The chemical problem here is to recognize an exposed β-strand edge and the helix beside it, on a surface that mixes arginines, serines and hydrophobic side chains. The target is a TolB N-terminal domain-containing protein from Myxococcota, possibly just one domain of it. All structures here are computed, and every effect on binding is a judgment from a prediction model's scoring of the interface, not a measurement.

Target sequence: MRRALPALAVLLLSGAAHAAPVGAPAPSVEVVIPNATGAPGIDPTLLTIAHQQVSRTLQDHPALLVVSAGAPRSAGRPRYTVQTSVEEVRWRTGRHVSVRLRLTFASGGSPVLALSGRARVDQRGGGPRAIEGEAVRGAARSCMSSFDRVALPRLRP

Starting binder: MSVDIPADDIESITVTVDYYDKETGISYSPTIELLLPGGDPVRRLEFGLPSPDISATVEFVFDEGGRLTDVRFSADDPNITLESIEVRRRER

Predicted complex (target, then binder):
Amino acid sequence: MRRALPALAVLLLSGAAHAAPVGAPAPSVEVVIPNATGAPGIDPTLLTIAHQQVSRTLQDHPALLVVSAGAPRSAGRPRYTVQTSVEEVRWRTGRHVSVRLRLTFASGGSPVLALSGRARVDQRGGGPRAIEGEAVRGAARSCMSSFDRVALPRLRP
Amino acid sequence: MSVDIPADDIESITVTVDYYDKETGISYSPTIELLLPGGDPVRRLEFGLPSPDISATVEFVFDEGGRLTDVRFSADDPNITLESIEVRRRER
């Protein structure tokens, strides 16, 4: 009487964090980056663009380690949640779009810093979606333009 | 600009700067909002801008009594202007 083969134990170890390459500066701050939110009626595609732009900028920053919300805490590195909000997408007379974006840095649910930014695209060419995307990316760059000078010193231990 | 606010009364400071990048035709308006729950004074904010090596500075001047008496803006580029400074006071 032969019963079942033993179940194949698939142990997939998911690494929660990746070590920096040898010789790179060690990060000093951890960030969690939830999906972007937006005011009612804002196209979800624009929220995705905002999230991707902010995440890319933060992931590339040598002082930051991007972690998942459930990752174990590191001694000596404070952790902040970076909430992205697309607050306004407004078409103006003619062919101009203005986007306003807000980044809120919070520790333990308490906001400690906000960076906001607006961009307006005055240029012609491309369809309305492409122009909106450019303005969202510009607003994200505007939010991040003072990060090193203002936010990072206040976030480091 | 002239003001008269005790540092302990300042709940938050919000500063917005405008920058027009003539190379791309994009206008940027970065904003910094600082929440000051302990009443610690902020002396200086420096804005980095998304494009060139240019900056703008807002200086907060406090007297010996710890009162905010002046806010001063300076920038090295005429395409950088101060849009607004907002100082929010605690309710008592």

The binder's second strand pairs with the target strand from Ala114 to Arg120, while its third strand meets the helix. The binder has 92 residues, so everything numbered 100 or higher belongs to the target, and every lower number below refers to the binder. Each design is built on the best one so far, the baseline.

## Design 1: F47D and L49A

Phe47, in the third strand, grazes Ser146 and Arg149, and Leu49, in the following loop, grazes Ser145. This design scores below the baseline and has no reliable pose. Such faint contacts hardly explain that. Either hydrophobic side chain may support the binder's own fold, but the pair can't be separated.

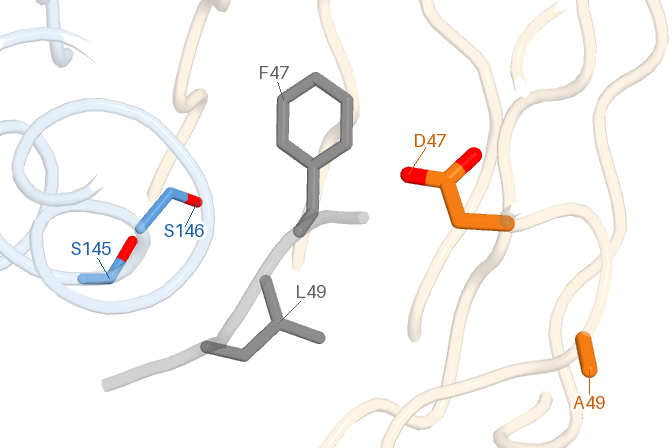
F47D and L49A, overlaid on the earlier design's pose near Ser145 and Ser146, with old side chains gray, new ones orange and target residues blue. The close-ups each come from a single predicted structure, whose polar contacts are dashed; only those that persist from model to model count as bonds in the text.

## Design 2: S29E

Ser29, in the pairing strand, hydrogen-bonds backbone to backbone with Arg118 and rests against it. The glutamate scores above the baseline and is carried forward. It keeps those contacts and adds a salt bridge to Arg118, so charge pairing is the likely gain. Tyr28 also picks up Ala119, and Pro50 picks up Arg141.

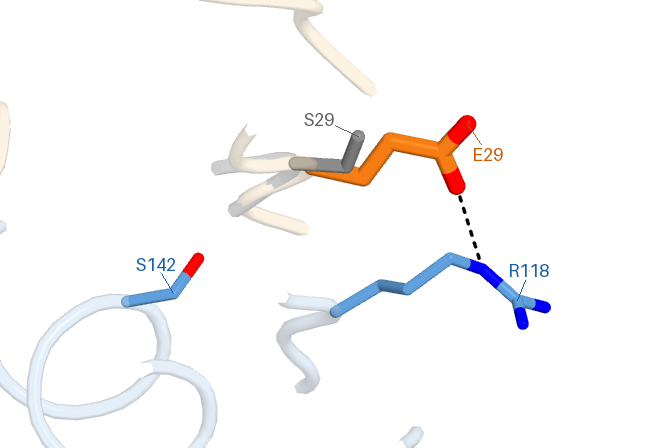
S29E with target Arg118 and Ser142.

## Design 3: E46P

Glu46, in the third strand, lies against Arg149 and forms a salt bridge with it. Proline here scores below the baseline. It still touches Arg149, but the salt bridge goes, as does Pro50's packing on Arg141. The lost charge probably matters, and proline, lacking a backbone NH, may also disturb the strand.

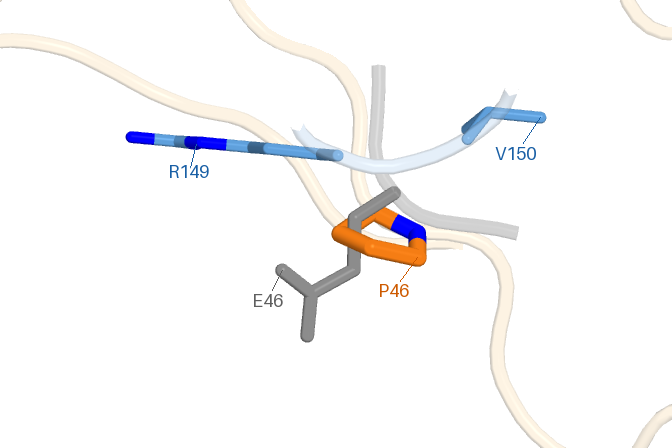
E46P with target Arg149 and Val150.

## Design 4: I32Y and P50D

Ile32 sits against Leu115, Ser146 and Val150, where the target's strand and helix meet. Pro50, in a loop, touches Arg141 and Ser145, and its backbone hydrogen-bonds to Arg141. The result falls far below the baseline, with no dependable pose. Tyrosine may be too bulky for that junction, or the loop may need proline's rigidity.

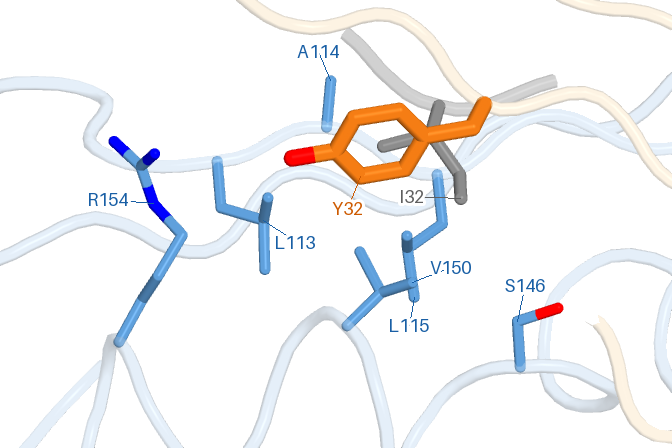
I32Y with target Leu113, Ala114, Leu115, Ser146, Val150 and Arg154.

## Design 5: L49M

Leu49 only brushes Ser145 and Arg149 from its loop. With methionine, the design scores above the baseline and replaces it. Met49 itself just grazes Ser145, so the contacts don't explain the improvement.

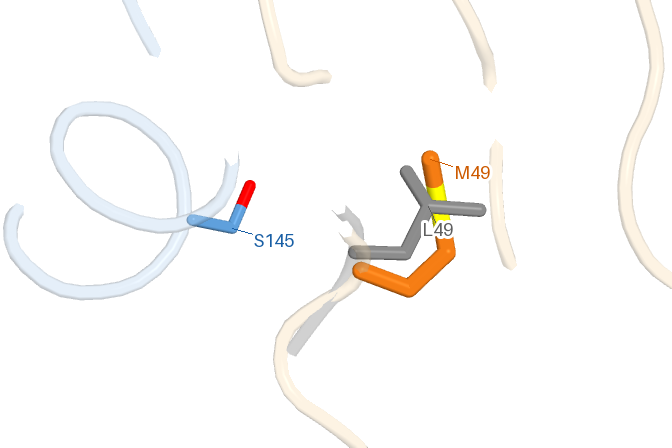
L49M with target Ser145.

## Design 6: S27L and D40E

Ser27 pairs with the backbone of Arg120, makes a further hydrogen bond to it and packs against it. Asp40, in a loop, has no lasting target contact. Together the mutations score above the baseline, and both stay.

Leu27 gives up the extra hydrogen bond but keeps the pairing and packing, and Pro30 now touches Ser142. Glu40 remains out of contact. A longer side chain may lie better along Arg120, though neither mutation is tested alone.

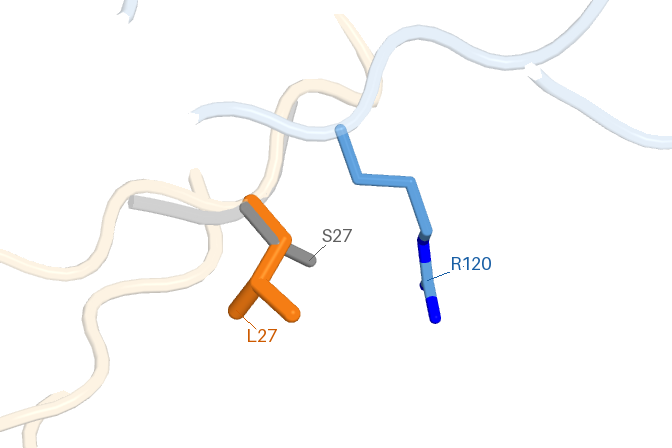
S27L with target Arg120.

## Design 7: P30Q, L35F and G48V

Pro30 rests on Ser142, Leu35 scarcely reaches Pro111, and Gly48 hydrogen-bonds through its backbone to Ser145 and Ser146. This combination scores far above the baseline, and all three mutations carry forward.

Gln30 still packs on Ser142 and now hydrogen-bonds to its backbone, as well as to Ser145 and Ser146. Phe35 covers Pro111, Val112 and Leu113 and extends the backbone pairing to Val112. Val48 keeps glycine's bonds and adds packing on Arg149. Elsewhere, Ile26 shifts from Glu134 to Ala119, Tyr28 and Ile32 gain packing on Ala119 and Leu115 respectively, and Thr31 loses its packing on Ser116. A polar side chain among serines, a longer strand pairing and extra hydrophobic contact could all contribute, so no single mutation gets the credit.

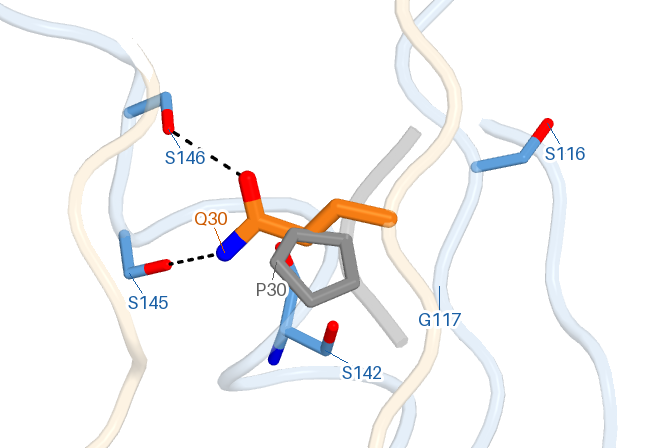
P30Q with target Ser116, Gly117, Ser142, Ser145 and Ser146.

## Design 8: I26V, L27G and Q30V

Ile26 contacts Ala119 and Val121, Leu27 pairs with and lies along Arg120, and Gln30 bonds to the helix serines. The design scores below the baseline. Val26 has no stable contact, while Gly27 and Val30 merely skim the target. Thr31 regains packing on Ser116, but Tyr28 loses Gly138 and Arg141, and Glu29 loses a backbone bond to Ser142. Smaller side chains, glycine's flexibility and the missing amide plausibly combine to loosen this end.

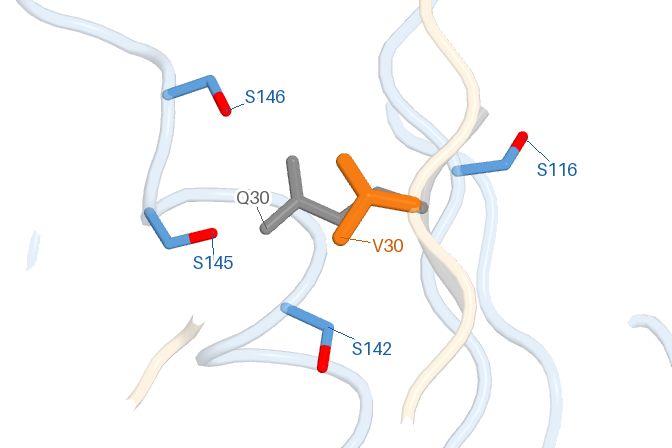
Q30V with target Ser116, Ser142, Ser145 and Ser146.

## Design 9: L27Q

Leu27 makes backbone and packing contacts with Arg120. Glutamine scores about level with the baseline, so leucine stays. Gln27 keeps both kinds of contact, suggesting that this position doesn't need a strictly hydrophobic side chain.

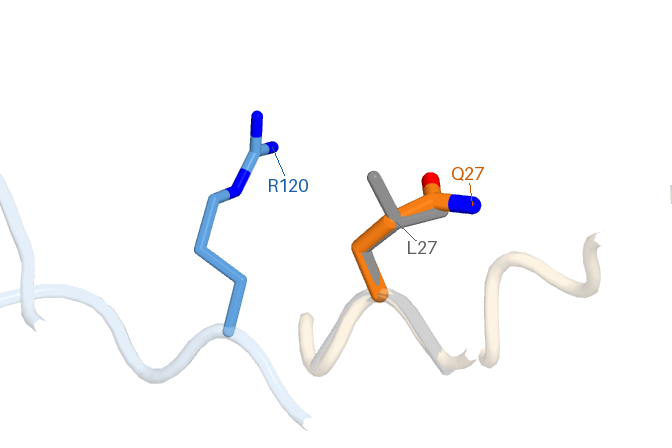
L27Q with target Arg120.

## Design 10: E33Q

Glu33 forms a salt bridge with Arg102, and both pairs with and packs on Ala114. The score is essentially unchanged, and the baseline stands. Gln33 loses the packing, but keeps the backbone pairing and hydrogen-bonds to Arg102. A neutral polar partner apparently serves this arginine about as well.

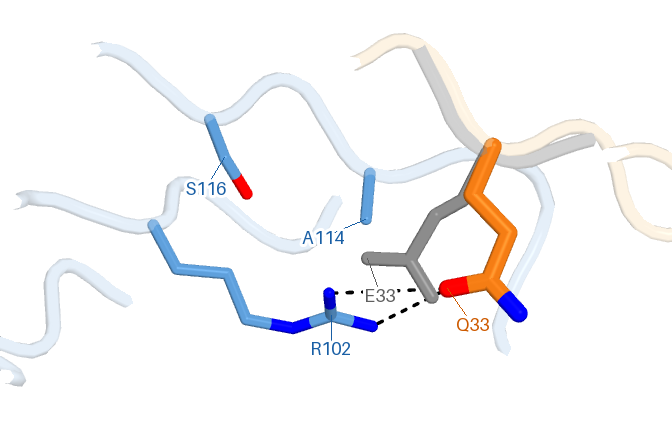
E33Q with target Arg102, Ala114 and Ser116.

## Design 11: Y28F, I32V and L34Y

Tyr28 packs on Ala119 and Gly138 and hydrogen-bonds to Arg141. Ile32 contacts Leu115 and Val150, and Leu34 leans on Arg154. This design roughly ties the baseline and isn't adopted.

Phe28 and Val32 preserve the packing, but the bond to Arg141 goes, as does Gln30's bond to the Ser142 backbone. Tyr34 touches Leu113, Val150 and Arg154 and hydrogen-bonds to the Val150 backbone. Gains and losses may cancel, or each may be minor.

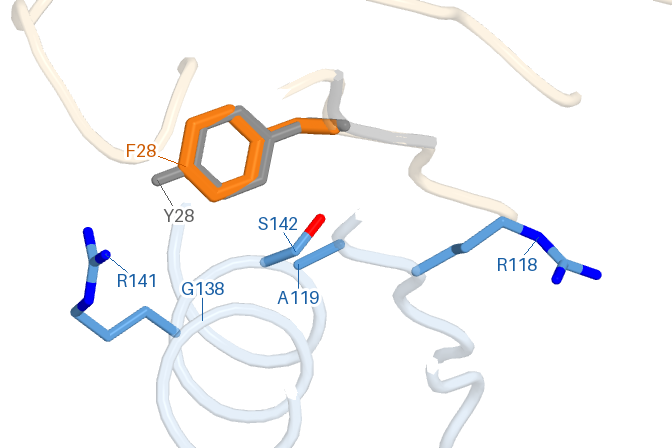
Y28F with target Arg118, Ala119, Gly138, Arg141 and Ser142.

## Design 12: E29R, F35L and F47L

Glu29 now forms salt bridges with Arg100 and Arg118, Phe35 covers Pro111 through Leu113, and Phe47 grazes Ser146. The score drops below the baseline.

Arg29 keeps its backbone bonds but loses the salt bridges and the packing on Arg118. Leu35 no longer reaches Leu113, while Leu47 still grazes Ser146. Gln30 also loses Ser142, and Glu33 its packing on Ala114. Positive charge among arginines is a likely cause, though the smaller hydrophobic side chains may share the blame.

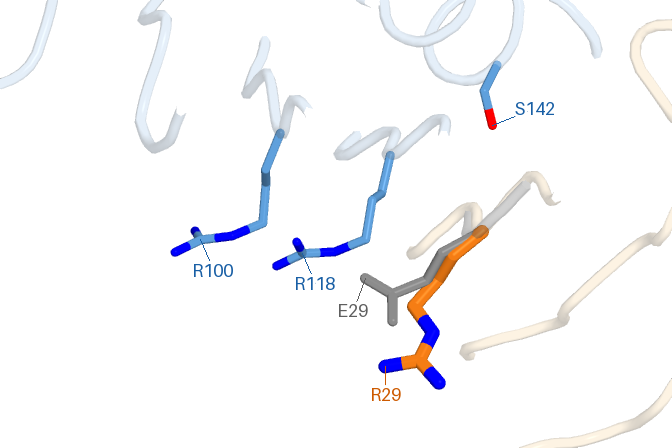
E29R with target Arg100, Arg118 and Ser142.

## Design 13: T31I and L34F

Thr31 pairs with the Ser116 backbone, and Leu34 packs on Arg154. This pair scores far below the baseline. Ile31 keeps the pairing and adds packing on Ser116, but Phe34 holds no lasting contact. Farther away, Ile26 and Tyr28 lose Ala119, and Tyr28 loses Arg141, hinting at a shifted strand. Ring size alone is a poor explanation, since Tyr34 fits in design 11, and the contacts don't reveal which mutation is responsible.

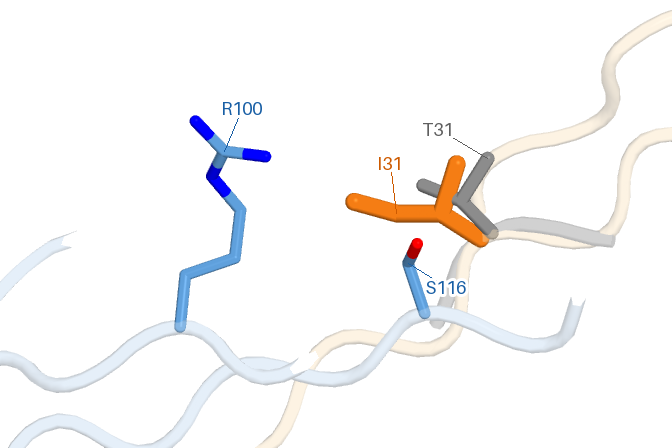
T31I with target Arg100 and Ser116.

## Design 14: Y28K, E29K and E33D

Tyr28 contacts Ala119, Gly138 and Arg141, Glu29 bridges Arg100 and Arg118, and Glu33 bridges Arg102. The design lands far below the baseline.

Asp33 retains all of glutamate's contacts, but Lys28 has no stable partner and Lys29 barely meets the target. Ile26 slips from Ala119 and Val121 onto Arg120, and Leu27 loses its backbone pairing. Repulsion between the lysines and nearby arginines, along with the lost ring, probably peels this end away.

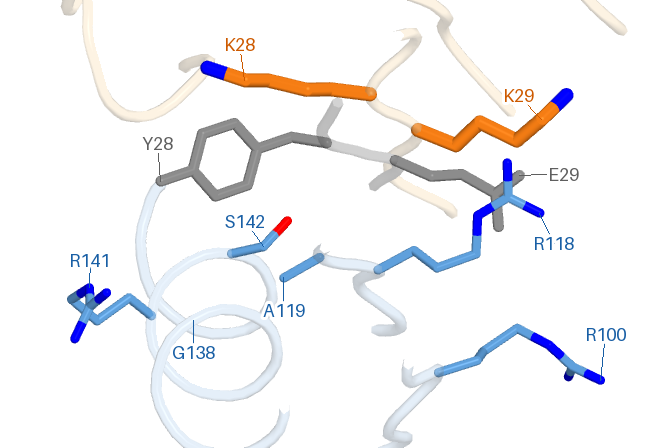
E29K and Y28K with target Arg100, Arg118, Ala119, Gly138, Arg141 and Ser142.

## Design 15: L27M, E29L and L45M

Leu27 lies along Arg120, Glu29 bridges Arg100 and Arg118, and Leu45, in the third strand, packs on Val150. These mutations score below the baseline. Met27 keeps leucine's contacts, whereas Met45 only brushes Val150. Leu29 retains the backbone bonds and packing but can't form salt bridges. That fits the value of charge suggested by design 2, although position 45 may contribute.

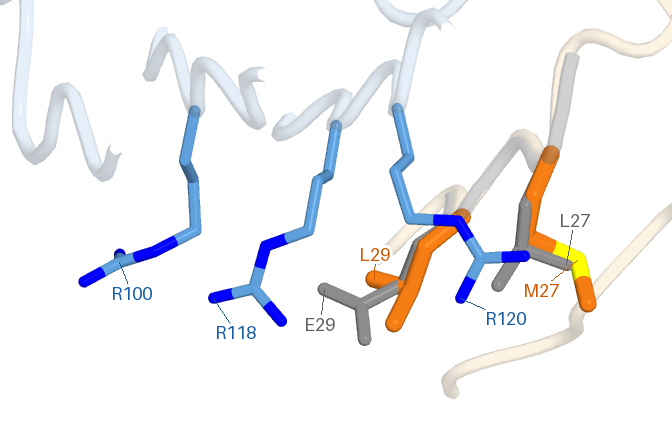
E29L and L27M with target Arg100, Arg118 and Arg120.

## The final design

The best overall is design 7, carrying S27L, S29E, P30Q, L35F, D40E, G48V and L49M. It scores far above the starting binder, with a confidently predicted interface.

Final sequence: MSVDIPADDIESITVTVDYYDKETGILYEQTIELFLPGGEPVRRLEFVMPSPDISATVEFVFDEGGRLTDVRFSADDPNITLESIEVRRRER

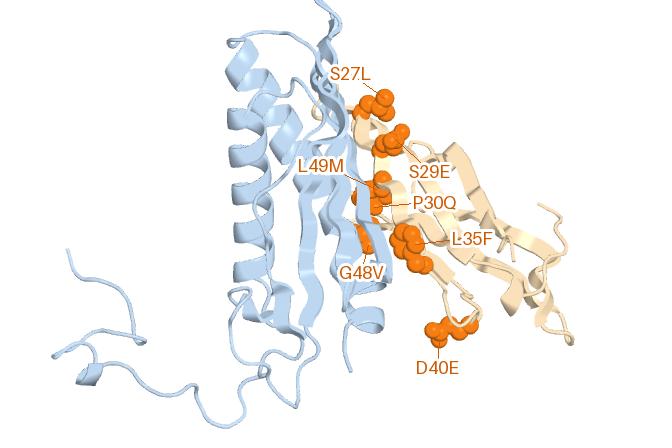
The whole final complex, with the target pale blue, the binder pale orange and side chains that differ from the start as orange spheres.

## What this target wants

The predictions favor a binder strand, residues 27 to 35, paired with the target from Arg120 to Val112. The clearest side-chain preferences, each tested alone, are glutamate at 29, facing Arg100 and Arg118, and glutamate over proline at 46, facing Arg149. Position 33 accepts glutamate or glutamine beside Arg102, and 27 accepts leucine or glutamine along Arg120. Methionine is favored over leucine at 49, for unclear reasons.

Combined mutations give weaker support for glutamine at 30 among the helix serines, phenylalanine at 35 over Pro111 to Leu113, and valine at 48 against Arg149. The favored models also keep an aromatic ring at 28 and aliphatic packing at 26, 32 and 45.

The predictions argue against positive charge at 28 or 29, removing the acid at 29, and shrinking 26, 27 and 30 together. The pairs F47D with L49A, I32Y with P50D, and T31I with L34F are also disfavored, though the responsible member of each is unknown.